# Nanobody substitutions against a YARHG domain-containing protein

The target is a YARHG domain-containing protein from unclassified Deltaproteobacteria.

Target sequence: MHATWVSLLVWVLLIPEYWVPAVPGREDLGDFRVGKWASAGEFPTLAECEQFRATTIGITSAQGALDAAARFNSGMCLDKEEAQKYLSR

Starting nanobody, numbered sequentially along the chain: EVQLVESGGGLVQAGGSLRLFCAASGFTDNNAVMAWLRQAPGKRREWVALISSSGVTLYADSVKDRFTISRDNAKNTVSLQMNSLKPEDTAIYFCAREKNGEISLWGQGTQVTVSS

Predicted complex (target, then binder):
């Protein structure tokens, strides 16, 4: 079964699961990168994905949940094919 | 103008369950993120749960695995199933709707009181 021009594209909201030092062994530099990406949800449109991301940043920031706010602020909405490159490494 | 009316609050024993409802009235569409927030006596209002128009959810750590947010877009309602209630869950619970990426509050809230 295949989809035609009616999009079956799924937009994935990726957020950092954890951070690692940008230069292995040099934690003293304070530079970090995303060690692993995780999916925070799948959406039928890019607009809905970005709407959820923005809303989550806003409410978690306002409530002082700064780790969650940072994860969603660093997040990305990508179509499922592109997102898979990050989720598989 | 959209109005949100919360209901379903009450007094319940610790360990019990309660289901809250939020009805949206006025002009509305199904594209908004909806939320539950709560405010305990003497404390700041805190978020409890979010749900996107397509059903993606996020929960505050303090309620994760105990509370379930759901929505029925055909009825313009949002629900919060609350299980394994604790005295710390005692609060006024507010339903809120997103507009332009921001959460707003609507209505007076519904009181939930959990006794030990």
């Amino acid at each position: 079964m295949h989809a035609t021009w009616v999009s079956l594209l799924v937009w994935v909201l990726l957020i950092p699961e954890y951070w690692v030092p940008a230069v292995p062994g040099r934690e003293d530099l304070g530079d970090f990168r995303v060690g692993k990406w995780a999916s925070a949800g799948e959406f039928p449109t890019l607009a809905e994905c970005e709407q959820f991301r923005a809303t989550t940043i806003g409410i978690t920031s306002a409530q002082g949940a700064l780790d969650a706010a940072a994860r969603f602020n660093s997040g990305m909405c990508l179509d499922k094919e592109e997102a898979q490159k990050y989720l598989s490494r | 103008e959209v109005q949100l009316v919360e209901s379903g609050g009450g007094l319940v024993q610790a360990g019990g369950s309660l289901r809250l409802f939020c009805a949206a009235s006025g002009f509305t569409d199904n594209n908004a993120v909806m939320a539950w927030l709560r405010q305990a006596p003497g404390k700041r209002r805190e978020w409890v749960a979010l749900i996107s128009s397509s059903g993606v959810t996020l929960y505050a750590d303090s309620v994760k695995d105990r509370f379930t947010i759901s929505r029925d877009n055909a009825k313009n309602t949002v629900s919060l199933q609350m299980n394994s209630l604790k005295p710390e869950d005692t609060a006024i619970y507010f339903c809120a709707r997103e507009k332009n990426g921001e959460i707003s509050l609507w209505g007076q809230g519904t009181q939930v009181t959990v006794s030990s």

All structures and changes in binding described here are computed predictions, and none has been checked by experiment.

## Step 1: V33Y and V56L

Nanobody V33, in CDR1, packs against target Q51, F52 and T55, while V56, in CDR2, meets target F43 and F52. What happens when both valines grow?

Prediction: The pair is severely damaging, and the model cannot place the nanobody reliably. Crowding around target F52 is plausible, but either substitution could be responsible.

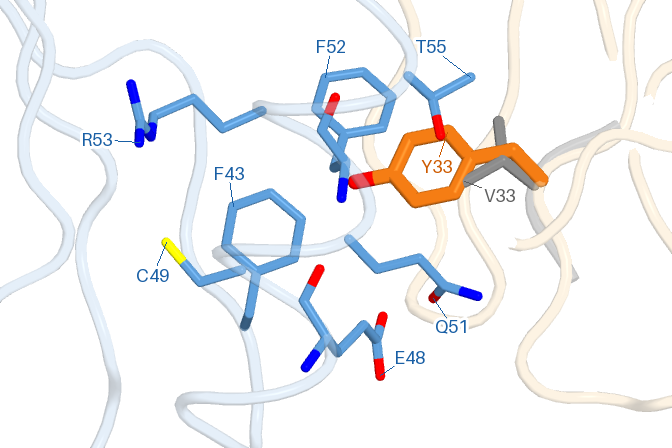
V33Y overlaid on the earlier pose near target Q51, F52 and T55, with the old side chain gray, the new one orange and target residues blue. These views use one predicted model apiece and draw its polar contacts as dashes; the text goes by what most predictions agree on, which may be fewer bonds.

## Step 2: I103P

In CDR3, I103 rests on the target's helical T55 and I59. Can proline take its place?

Prediction: The variant underperforms in silico, and its binding position becomes uncertain. Proline probably offers less hydrophobic reach while constraining the loop's backbone.

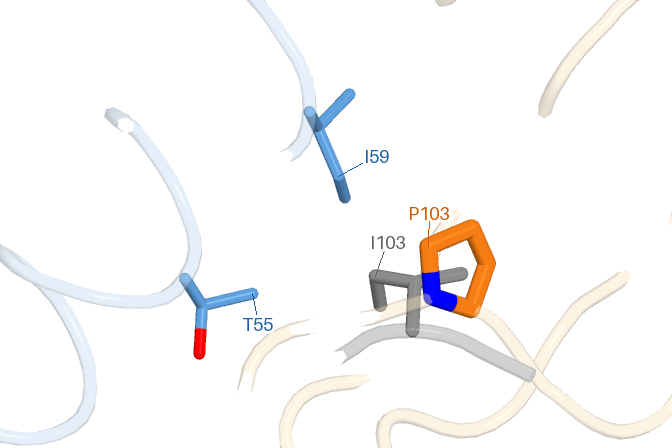
I103P beside target T55 and I59.

## Step 3: S52I

CDR2 residue S52 hydrogen-bonds to target E48 and touches target F52. How does a hydrophobic side chain fare here?

Prediction: The effect is strongly negative, with no dependable docking arrangement. Isoleucine cannot donate a side-chain hydrogen bond to the glutamate, and its branched bulk may not fit.

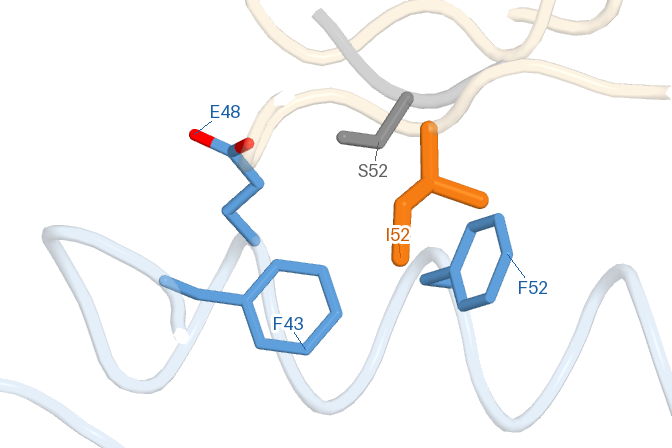
S52I overlaid on the earlier pose near target F43, E48 and F52.

## Step 4: T57S and L58V

In CDR2, T57 only grazes target F52, whereas L58 packs against target F52, T56 and F72. What follows from shortening both?

Prediction: The modelled interface improves, and this pair becomes the baseline. V58 keeps both phenylalanines but leaves T56, S57 brushes target A40 and F52, and framework W47 loses target I59. Smaller residues may let CDR2 settle more comfortably, though this step cannot apportion the credit.

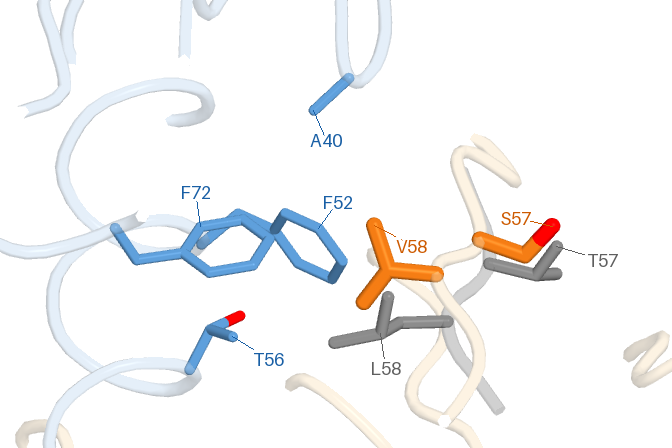
T57S and L58V with target A40, F52, T56 and F72.

## Step 5: S54T and G101P

CDR2 residue S54 touches target P44 and hydrogen-bonds to target E48 through both backbone and side chain. G101, in CDR3, skims target A54, T55 and G58. Do threonine and proline suit these sites?

Prediction: The variant is far less likely to bind, by the model, which finds no convincing placement. The added methyl might disturb the E48 bonds, or proline might distort CDR3.

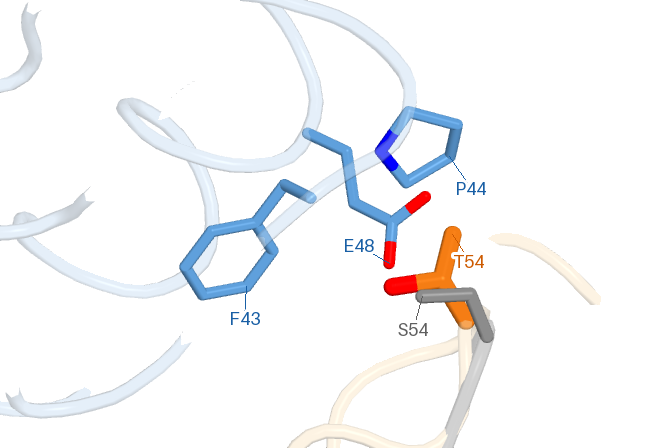
S54T overlaid on the earlier pose near target F43, P44 and E48.

## Step 6: L50M

L50, in CDR2, lies against F52, T55, T56 and I59 on the target helix. What does an unbranched methionine do here?

Prediction: The modelled interface deteriorates sharply. M50 retains all but T55, and nanobody E98 loses its hydrogen bond to target Q51. A long, flexible side chain may fit this surface less snugly than a branched one.

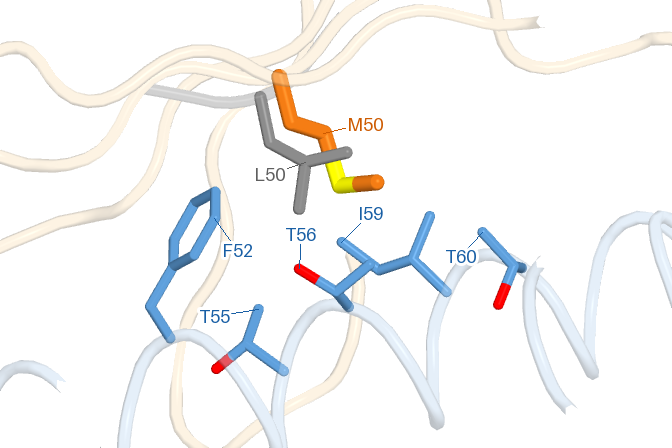
L50M with target F52, T55, T56, I59 and T60.

## Step 7: L50I

The same leucine, on target F52, T55, T56 and I59, now becomes its isomer. Does moving the branch point matter?

Prediction: Isoleucine outperforms leucine in silico and joins the baseline. It touches F52, T56 and I59, just as methionine did, so contacts alone do not explain the difference. Branching near the backbone may hold it in a better-fitting shape.

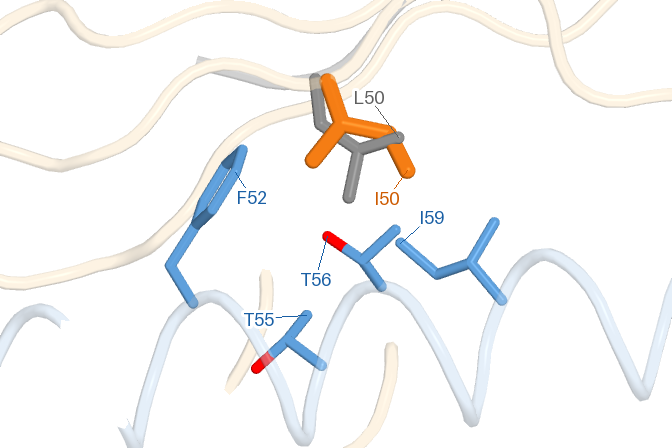
L50I with target F52, T55, T56 and I59.

## Step 8: V56S

In the baseline, nanobody V56 packs on G41 and F43 in a target strand. How does a small polar residue compare?

Prediction: The effect is negative. S56 keeps those partners and hydrogen-bonds to the backbone of target E42, while V58 gains target A40. However, N31 and V33 lose target Q51, and S54 loses target P44. The new bond apparently cannot compensate for reduced hydrophobic cover and a shifted fit.

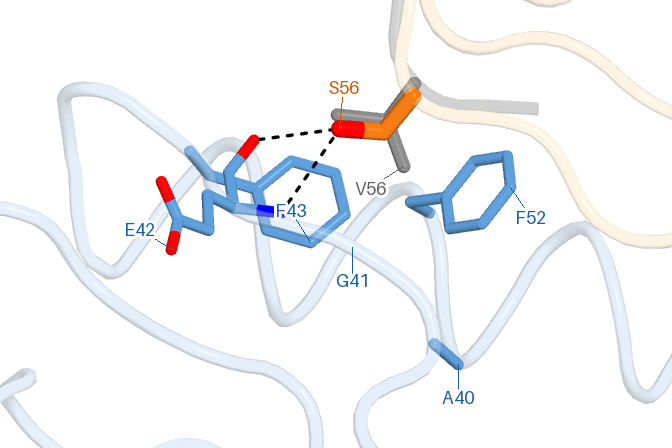
V56S with target G41, E42, F43 and F52.

## Step 9: S54N

Nanobody S54 touches target P44 and hydrogen-bonds to target E48. Can another polar residue do that job?

Prediction: Asparagine is predicted to be highly damaging. It abandons both partners and bonds to the backbone of target E42. S53 also loses E48, and N31 and V33 lose target Q51. V56 gains target F52 and D61 forms a salt bridge with target R71, but these seem poor replacements for the E48 network.

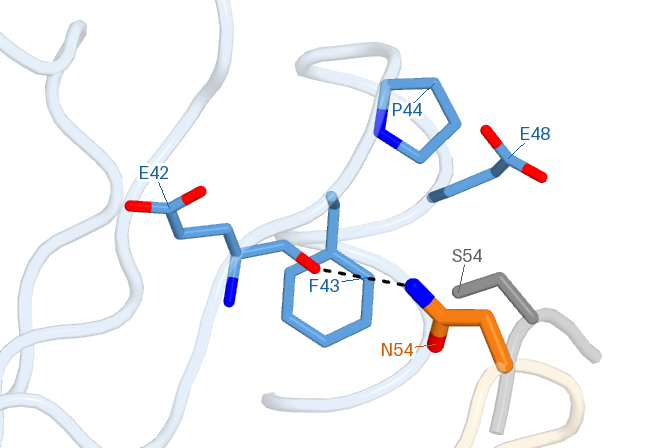
S54N with target E42, F43, P44 and E48.

## Step 10: S52T and S57A

Nanobody S52 hydrogen-bonds to target E48 while lying against target F43 and F52, and S57 scarcely reaches target A40. What if the first gains a methyl and the second loses its hydroxyl?

Prediction: The pair underperforms badly in silico, leaving the complex poorly defined. Threonine, like isoleucine in step 3, may be too bulky at 52, although S57A is not excluded as a cause.

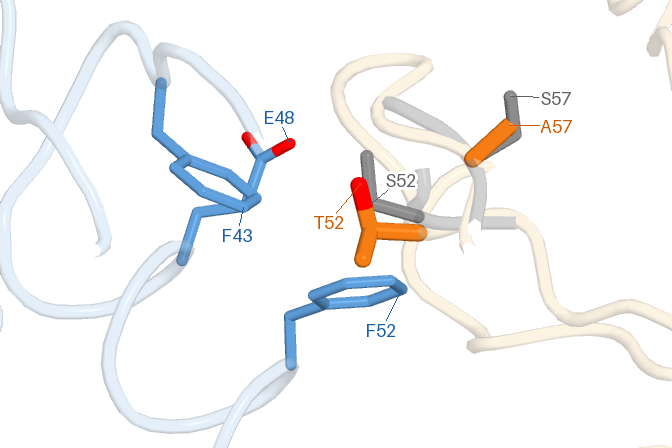
S52T and S57A overlaid on the earlier pose, with target F43, E48 and F52.

## Step 11: S57A and E98D

Nanobody S57 lies at the fringe near target A40. E98, in CDR3, hydrogen-bonds to target Q51 and packs on target T55. What results from trimming both?

Prediction: The pair is tolerated without clear gain, so the baseline stays. A57 still grazes A40, and the shorter D98 keeps T55 but loses the Q51 bond, which thus appears dispensable. Tolerance of alanine here also points toward S52T as the problem in step 10.

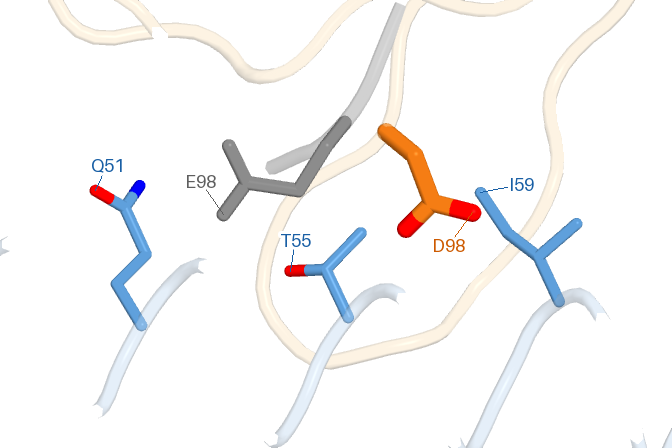
E98D with target Q51, T55 and I59.

## Step 12: E98K

Nanobody E98 meets target Q51 and T55. What does reversing its charge do?

Prediction: Binding becomes much less likely, by the model. K98 packs on target T55 and I59 without bonding to Q51, and S54 loses target P44. Since aspartate also gave up that bond, the positive charge is the likelier cause, though no contact shows why.

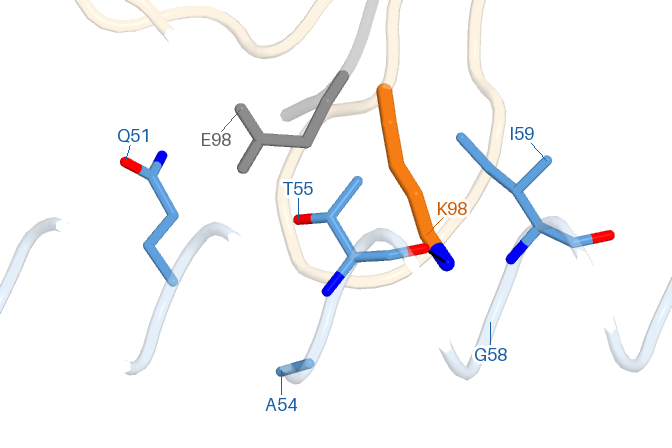
E98K with target Q51, T55 and I59.

## Step 13: S54F

Could an aromatic ring replace nanobody S54, which touches target P44 and hydrogen-bonds to target E48?

Prediction: The modelled interface deteriorates greatly. F54 packs against both residues but forms no hydrogen bond. As with asparagine, S53 loses E48, and N31 and V33 lose target Q51. This site seems to need serine's small size together with its hydroxyl.

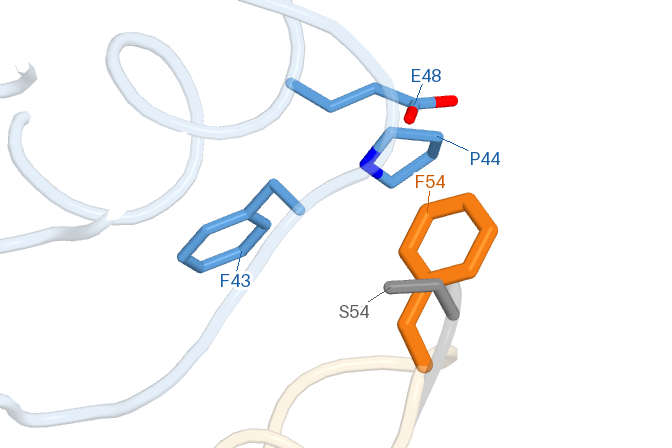
S54F with target F43, P44 and E48.

## Step 14: N31L and I50M

The backbone of CDR1 residue N31 hydrogen-bonds to target Q51, and I50 packs on target F52, T56 and I59. How do leucine and methionine perform together?

Prediction: Their effect is heavily negative, and no trustworthy binding geometry emerges. Methionine at 50 already fared poorly in step 6, so this says little about N31L itself.

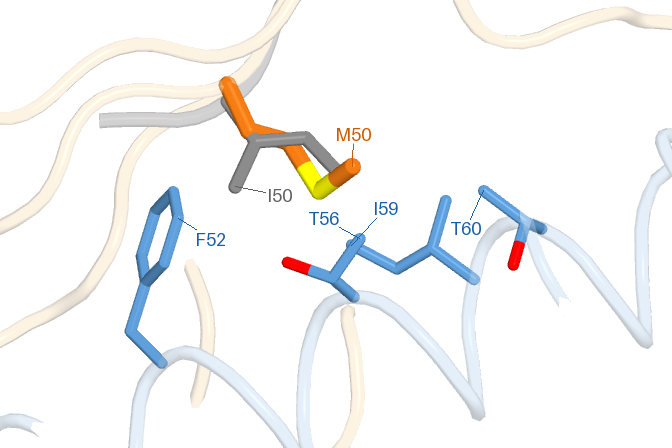
I50M with target F52, T56, I59 and T60.

## Step 15: V58W

Nanobody V58 contacts target F52 and F72. What happens when tryptophan faces these rings?

Prediction: The variant underperforms in silico. W58 keeps both and adds target I15 and A40. Elsewhere, W47 regains target I59 and E98 packs on target Q51, while V56 loses target G41. The wider contact may come at the cost of an awkward fit for CDR2.

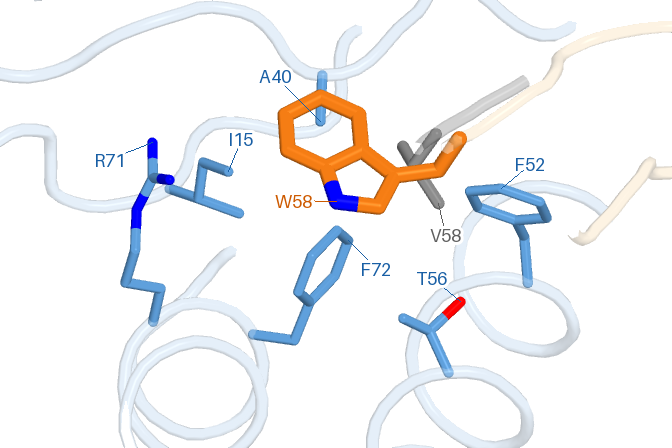
V58W with target I15, A40, F52 and F72.

## Step 16: E98Y

Nanobody E98 bonds to target Q51 and rests on target T55. Can a neutral aromatic residue stand in?

Prediction: Tyrosine is tolerated but brings no advantage and is not kept. It packs on target T55 and I59, while V33 loses target Q51 and I103 loses I59. Lysine touched the same residues, which supports the inference that its charge was the difficulty.

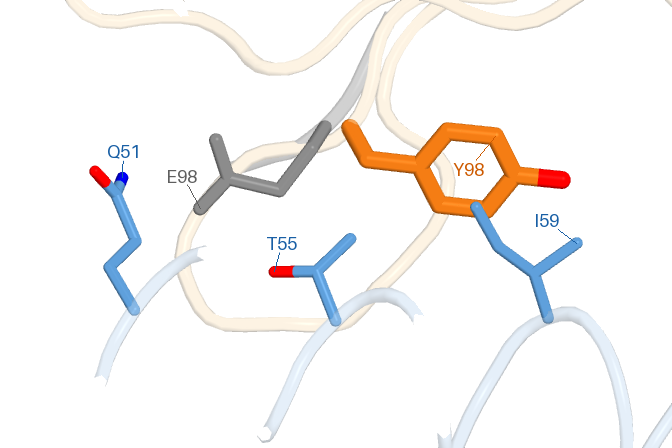
E98Y with target Q51, T55 and I59.

## Step 17: G101Y

With no side chain, nanobody G101 makes only glancing contact with target A54 and T55. What does adding a ring here do?

Prediction: The substitution is advantageous and enters the baseline. Y101 packs on target Q51 and A54, and V56 regains target F52. The ring probably covers helix surface that glycine left open.

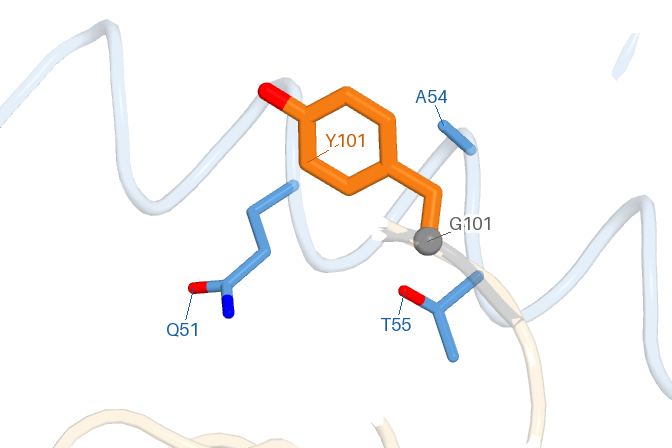
G101Y with target Q51, A54 and T55.

## Step 18: I103V

Nanobody I103 now packs only against target I59. Does removing one carbon matter?

Prediction: The effect is about neutral, and the baseline retains isoleucine. V103 still reaches I59, suggesting that either branched hydrophobic residue is sufficient.

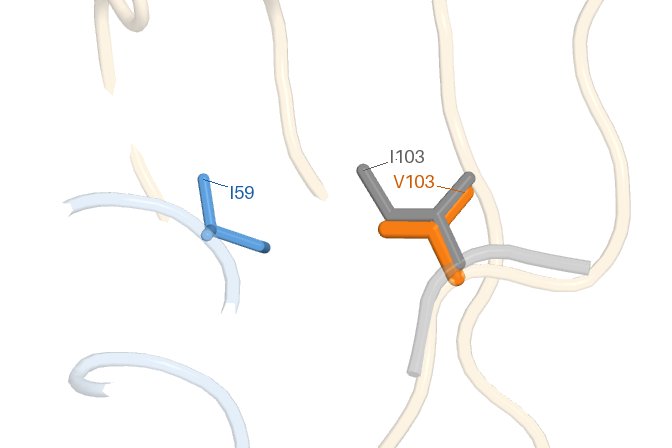
I103V beside target I59.

## Step 19: S57T

Nanobody S57 lightly brushes target A40 and F52. What follows from restoring the original threonine?

Prediction: The reversal is strongly damaging. T57 makes the same faint contacts, so they offer no explanation; its branch may affect the shape of CDR2. This suggests that T57S contributed in step 4, although the surrounding sequence has since changed.

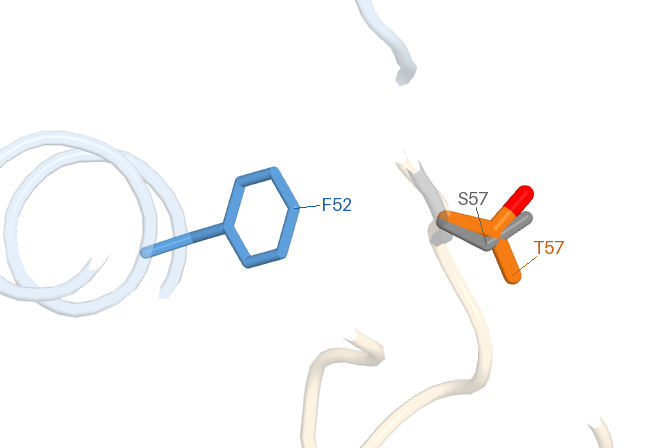
S57T beside target F52.

## The resulting design

The best design is the baseline from step 17, carrying L50I, T57S, L58V and G101Y. It far outperforms the starting nanobody in silico, and its interface is modelled with confidence.

Final sequence: EVQLVESGGGLVQAGGSLRLFCAASGFTDNNAVMAWLRQAPGKRREWVAIISSSGVSVYADSVKDRFTISRDNAKNTVSLQMNSLKPEDTAIYFCAREKNYEISLWGQGTQVTVSS

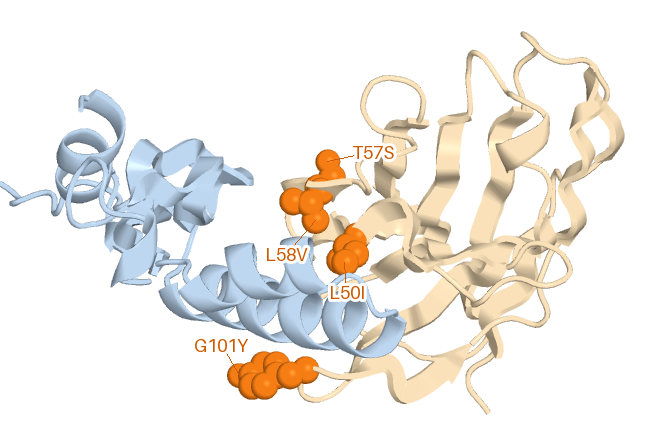
The final complex, with the target pale blue, the nanobody pale orange and side chains that differ from the start as orange spheres.

## What this target wants from a binder

The predictions favor a compact polar cluster facing target E48. Nanobody S52, S53 and S54 all hydrogen-bond to it, and every variant with a larger residue at 52 or 54 fares much worse.

Around target F52, they favor modest, branched hydrophobic side chains: V33, I50 reaching toward target I59, V56 beside target F43, and V58 beside target F72. Neighboring position 57 does well with serine and appears to accept alanine.

Along the target helix, they favor tyrosine at 101 over Q51 and A54, and isoleucine or valine at 103 against I59. Position 98 accepts glutamate, aspartate or tyrosine. The N31 backbone bonds to target Q51, while framework L37 and W47 rest on target Q63 and T60, respectively.

The predictions argue against methionine at 50, serine at 56, threonine at 57, tryptophan at 58, lysine at 98 and proline at 103. Above all, they disfavor new contacts gained at the expense of the serine network around target E48.